# Editing a nanobody against a BON domain protein

The target is a BON domain protein from Rosistilla, possibly just one domain of it. All structures and changes in binding here come from computation, not measurement.

Target: MITETFATQIDNEPLQIRVDSVIRQHPHLRGMGIRPHAEGQNVVLSGTVRSYFIKQMAQEAVRSVPGADRVDNQIEVHW

Starting nanobody: QVQLQESGGGLVQAGGSLRLSCAASGTTFIVLEMGWYRQAPGKEREFVATINIVGDTDYADSVKGRFTISRDNAKNTVYLQMNSLKPEDTAVYYCAVVVDLRPPEMYWGQGTQVTVSS

Predicted starting complex, target first:
Amino acid sequence: MITETFATQIDNEPLQIRVDSVIRQHPHLRGMGIRPHAEGQNVVLSGTVRSYFIKQMAQEAVRSVPGADRVDNQIEVHW
Amino acid sequence: QVQLQESGGGLVQAGGSLRLSCAASGTTFIVLEMGWYRQAPGKEREFVATINIVGDTDYADSVKGRFTISRDNAKNTVYLQMNSLKPEDTAVYYCAVVVDLRPPEMYWGQGTQVTVSS
């Protein structure tokens, strides 16, 4: 590492990085193959999950991220 | 409009059992999935268990083997049998249902307090 401070720039962190982090760190979403894609203040969620409950949880987790004004939830549910 | 009626919460000693119920009523709709989330004070709401229209289930790791979800499709009612309860199971339990609208929509109950004392 070039610096001992965190590499994270919280106030200026791109939305893509923040939503990636939320999904990766979420105890019920990590490892599910959910892929967020940020464009401006919109986030598109894609991937395949086994439950509408997980699909909804992904949307809620991303909508809680500052700067994510709209979430287009394209996650597919395959039982 | 979907209306949810929850019941079965309360106070129970550690090691005890409770059974939660939630009935969905309303106009014509198909209920694709029913289940439970819970929220403890100061924590994010977390997934507990779900059951789909054909009876497939899924559980959070923290409750597997202790909780059992089931549904009665004729009554549009979901049940959560909670056994071997622990103090960390203390939370408000929210029933949720997913109805086959365009797009599918999730409806939430008012929540039922479950308190597990040691």

Numbering runs sequentially along each chain, not by an antibody scheme.

The binder starts with its CDR loops gathered around the target's Y52 and F53, two aromatic residues on a helix. Its framework joins in: Y37 and F47 lie against target F53 and M57, and R45 forms a salt bridge with target E60. Each design edits the best binder so far, called the template.

## E to K at position 33

In CDR1, E33 nestles against target S51, Y52 and F53, hydrogen bonding to S51 and the Y52 backbone. Does a lysine variant bind less or more avidly than the template?

Result: Far less avidly, by prediction.

No reliable pose emerges. Lysine reverses the charge and cannot accept hydrogen bonds, which probably makes it a poor match.

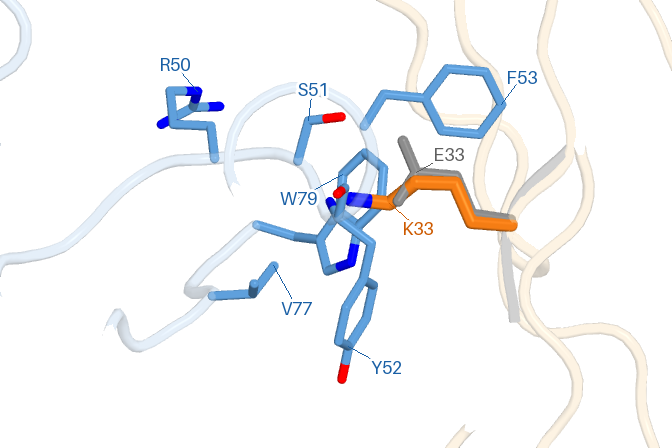
E (gray) to K (orange) at position 33, overlaid on the template's pose near target S51, Y52 and F53 (blue). Here and below, any dashes link polar atoms that lie close in one sampled model; the description keeps to bonds found in a majority of the models.

## E to V at position 33

If valine replaced that same hydrogen-bonding glutamate, would binding remain the same?

Result: No, predicted binding falls sharply.

The binder's placement is again uncertain. Valine is uncharged, so losing glutamate's reach and polar tip may be damaging in itself.

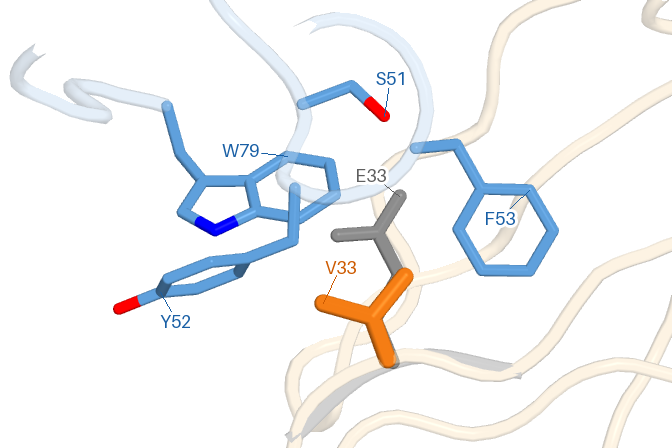
E to V at position 33, overlaid on the template's pose near target S51, Y52 and F53.

## L to W at position 32

The binder's L32 rests against target Y52. Is tryptophan a neutral change here?

Result: Yes, roughly neutral in the model, so the template stays.

The new ring meets target W79 instead, apparently trading one hydrophobic contact for a comparable one.

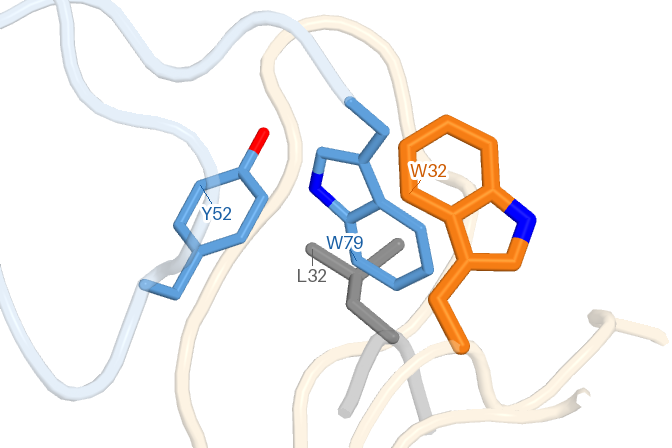
L to W at position 32, with target Y52 and W79.

## N to M at position 52

In CDR2, the binder's N52 makes no lasting target contact. Would methionine compromise the binder's hold?

Result: Unlikely; the hold is predicted to tighten, and this becomes the template.

Both M52 and its neighbour I53 now touch target W79. A flexible, nonpolar side chain plausibly suits that broad ring.

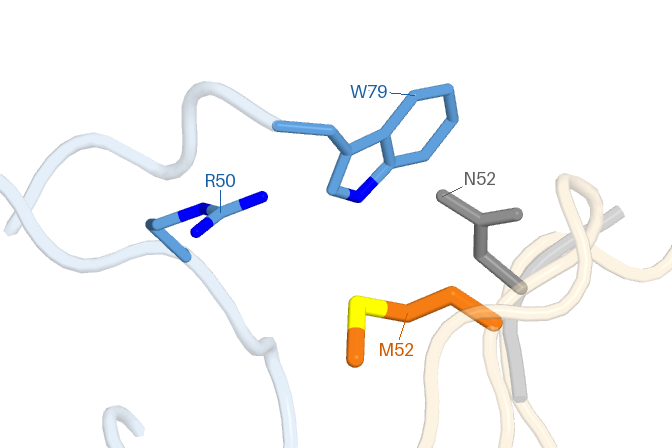
N to M at position 52, with target R50 and W79.

## A to E at position 96

In CDR3, A96 sits against target F53. Does glutamate here favour or disfavour binding?

Result: It strongly disfavours predicted binding.

The model finds no dependable arrangement. Burying a larger, charged group against a phenyl ring is probably costly.

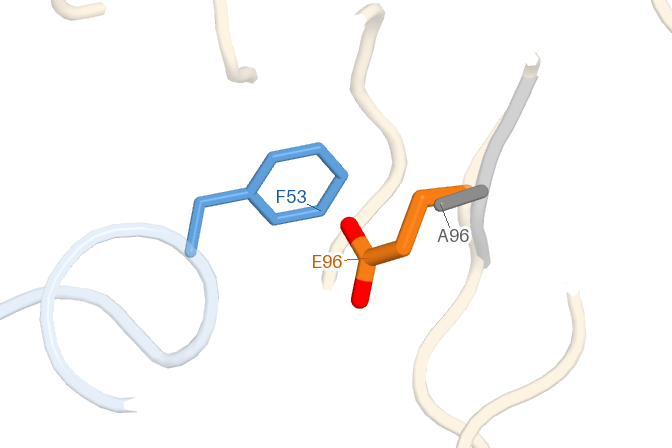
A to E at position 96, overlaid on the template's pose beside target F53.

## V to I at position 98

The binder's V98 contacts target Y52 and F53. Does isoleucine make this a better binder?

Result: No, a worse one, as computed.

Its contacts are uncertain. Isoleucine keeps the chemistry and adds just one carbon, suggesting there is little spare room.

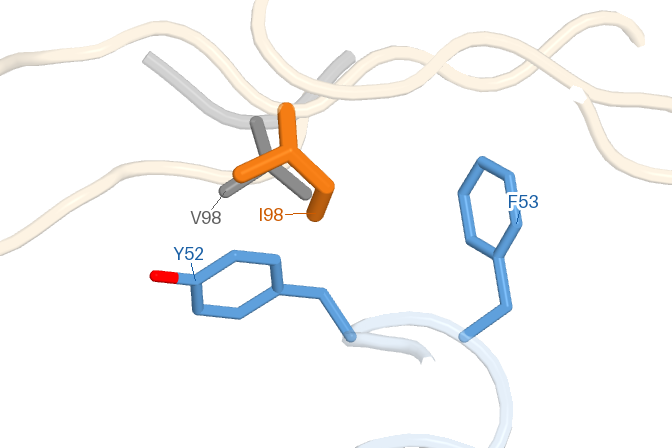
V to I at position 98, with target Y52 and F53.

## V to F at position 98

Phenylalanine replaces the same valine, beside the target's Y52 and F53 rings. Does this variant bind less or more avidly?

Result: Less avidly, the model predicts.

No trustworthy pose appears. As with isoleucine, extra bulk may be the trouble, outweighing any aromatic stacking.

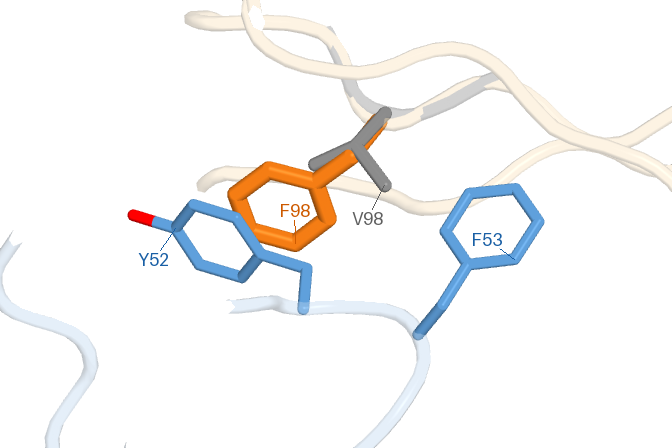
V to F at position 98, overlaid on the template's pose near target Y52 and F53.

## Y to H at position 59, A to E at 96, V to N at 98

The binder's Y59 grazes target H28, while A96 meets target F53 and V98 meets both aromatic rings. With these three edits, would binding remain the same?

Result: No, it is expected to drop steeply.

The pose is unresolved. Glutamate at 96 was damaging alone and could explain this, leaving the other edits' effects unknown.

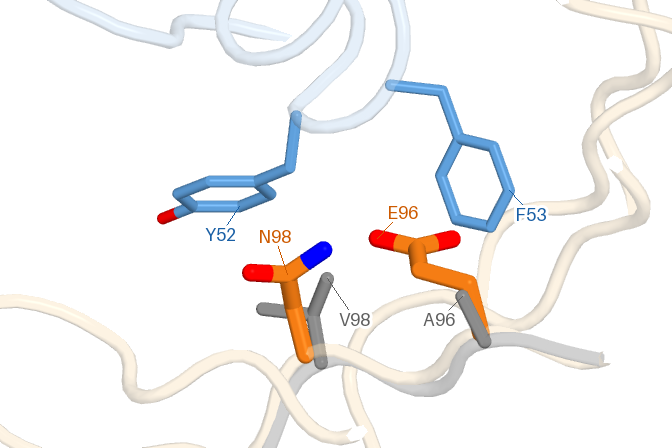
V to N at position 98 and A to E at 96, overlaid on the template's pose near target Y52 and F53.

## A to M at position 96

Methionine replaces the binder's small alanine against target F53. Is that neutral for binding?

Result: No, it is predicted to be detrimental.

The binder cannot be placed with confidence. The loss is milder than with glutamate, suggesting that size hurts and charge adds to the cost.

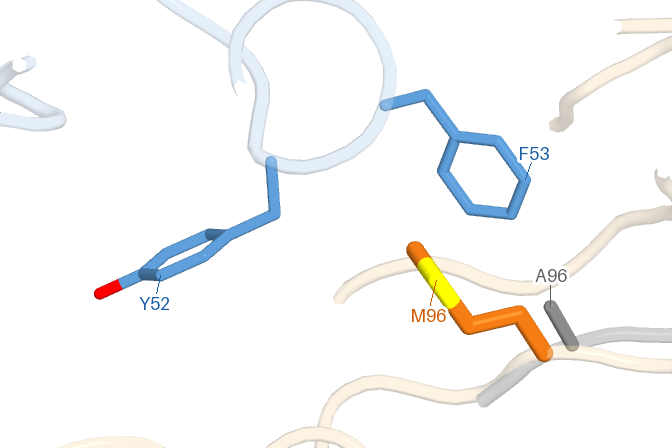
A to M at position 96, with target Y52 and F53.

## E to Q at position 33, D to Y at 56, Y to R at 59

The template's E33 hydrogen bonds to target S51 and the backbone of Y52 and F53. Its D56 forms a salt bridge with target R50, and its Y59 brushes target H28. Would these edits compromise the hold?

Result: Yes, severely, according to the prediction.

No clear pose results. Removing two engaged carboxylates is a plausible cause, though no single edit can be blamed.

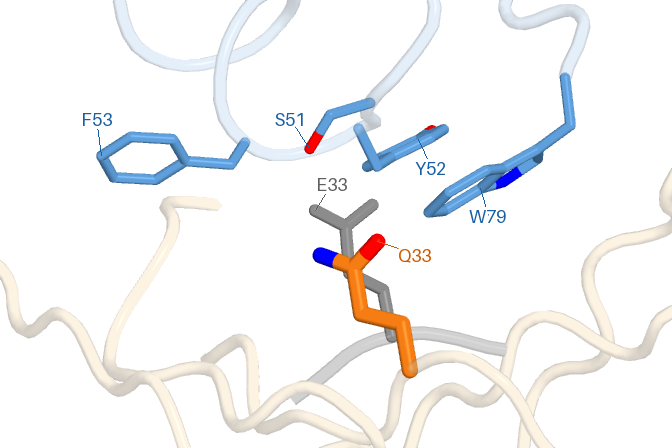
E to Q at position 33, with target S51, Y52 and F53.

## T to V at position 50

The binder's T50 leans on target F53. Does valine favour or disfavour binding?

Result: Neither; predicted binding is about level, and the template keeps threonine.

The similarly shaped valine still meets F53. Binder E44 reaches target S64, the binder's Y59 backbone hydrogen bonds to target H28, and binder R45 nears the like-charged target R63. Meanwhile, binder L32 leaves target Y52, and binder E33 loses its bond to target S51. Gains and losses may cancel.

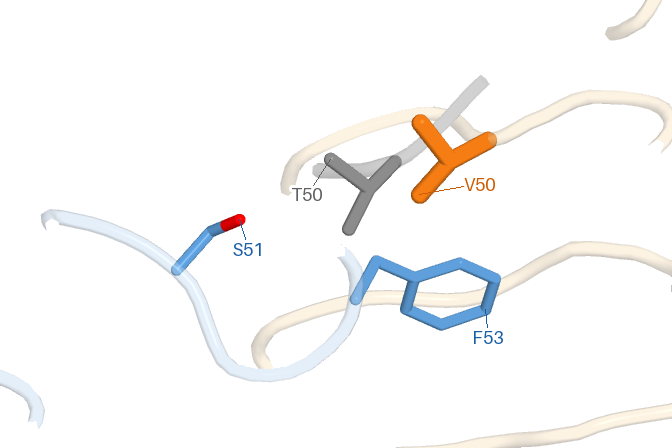
T to V at position 50, with target S51 and F53.

## I to V at position 53, A to W at 96, V to L at 98

The binder's I53 touches target W79, while its A96 and V98 together cover target Y52 and F53. Do these edits make a better binder?

Result: No, a much worse one in the model.

No convincing pose is found. Crowding at 96 and 98 would fit the earlier single edits, but these three are not separated.

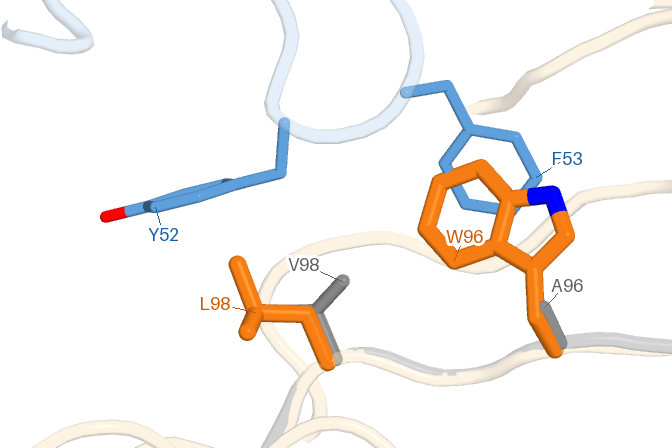
V to L at position 98 and A to W at 96, overlaid on the template's pose near target Y52 and F53.

## P to L at position 104

In CDR3, P104 lies against target Y52. Does a leucine variant bind less or more avidly?

Result: Far more avidly, by prediction, making it the new template.

L104 keeps that contact, reaches target K55 and makes a backbone hydrogen bond to target Q56. Unlike proline, leucine has a backbone NH and lets the loop flex, which may explain the gain.

The pose also shifts. Binder Y37 and R45 engage target H28, giving up their respective bonds to the target's F53 backbone and E60. Binder T50 gains contact with target W79 as binder L32 loses it.

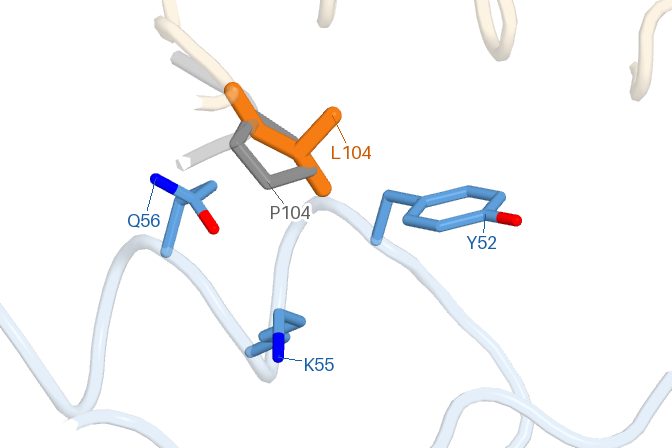
P to L at position 104, with the old binder overlaid on the new pose near target Y52, K55 and Q56.

## V to I at position 31, M to N at 52, D to K at 58

The binder's V31 has no persistent contact, its M52 touches target Y52 and W79, and its D58 only skims W79. With these edits, would binding remain the same?

Result: No, computed binding increases, and all three enter the template.

I31 stays uninvolved, and the restored N52 touches target W79. K58 lies along W79 and hydrogen bonds to the target backbone there and at R50, despite that arginine's like charge. Binder E33 also reaches W79, while binder D56 loses a hydrogen bond to it. Lysine's reach may help, but no design isolates it.

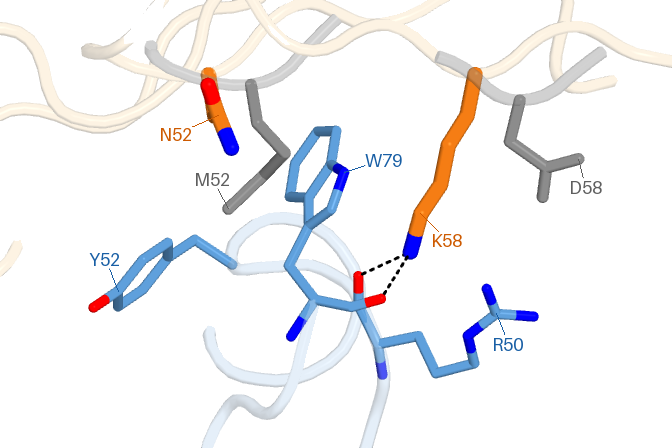
D to K at position 58 and M to N at 52, with target R50, Y52 and W79.

## L to F at position 32

The template's L32 rests on target Y52. Is phenylalanine a neutral change?

Result: No, it is predicted to be highly detrimental.

There is no firm pose to explain why. Size alone seems insufficient, since an earlier template tolerated tryptophan, though the pose has shifted since.

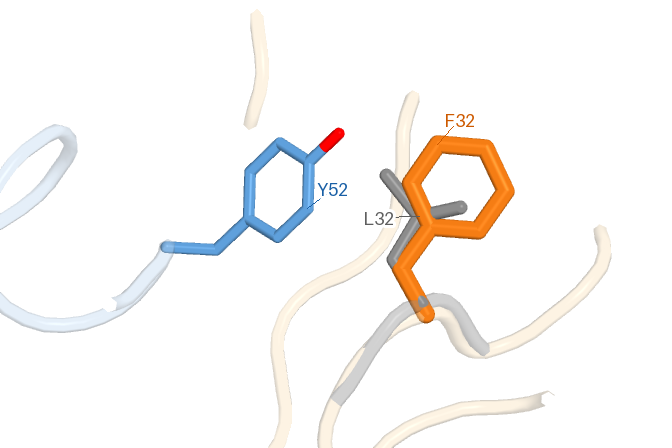
L to F at position 32, overlaid on the template's pose beside target Y52.

## L to I at position 32, M to L at 34, L to T at 104

The binder's L32 meets target Y52, its M34 lightly touches target F53, and its L104 engages target Y52, K55 and Q56. Would these edits compromise the hold?

Result: Yes, the modelled hold weakens greatly.

The placement is unreliable. Shorter, polar threonine may forfeit leucine's packing at 104, but either CDR1 edit could contribute.

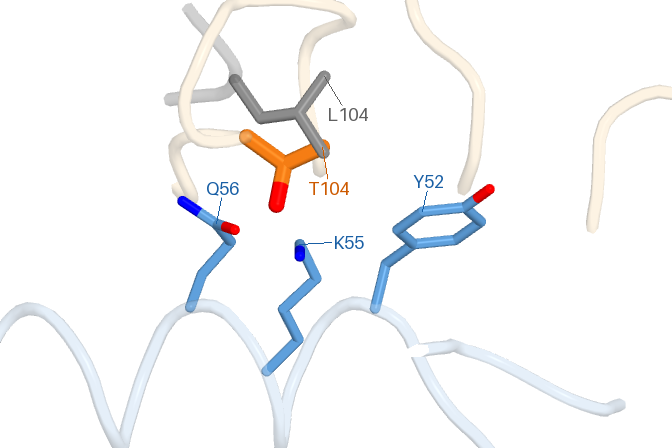
L to T at position 104, overlaid on the template's pose near target Y52, K55 and Q56.

## The overall best design

Final sequence: QVQLQESGGGLVQAGGSLRLSCAASGTTFIILEMGWYRQAPGKEREFVATINIVGDTKYADSVKGRFTISRDNAKNTVYLQMNSLKPEDTAVYYCAVVVDLRPLEMYWGQGTQVTVSS

This design carries V to I at position 31, D to K at 58 and P to L at 104, with position 52 back to asparagine. Its predicted binding is far better than the starting design's, and its interface is modelled with confidence.

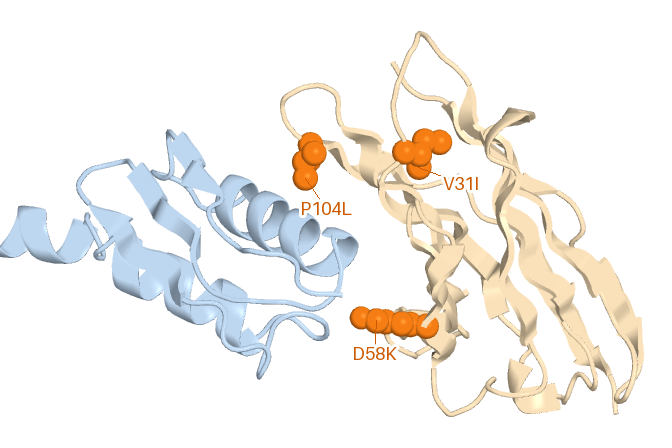
The final complex, with the target pale blue, the binder pale orange and side chains that differ from the start as orange spheres.

## What this target wants

The predictions favour a binder that fits closely around the target's Y52, F53 and W79, with framework Y37 and W108 covering target M57. On the binder, they favour glutamate at 33 for hydrogen bonding, small nonpolar alanine and valine at 96 and 98, and leucine at 104, the clearest single gain. Leucine is the safest choice at 32, and threonine or valine serves at 50. Contact with target W79 looks useful, whether through methionine at 52 or through asparagine there alongside lysine at 58.

They argue against lysine or valine at 33, extra bulk at 96 or 98, a negative charge at 96 and, in the final pose, phenylalanine at 32.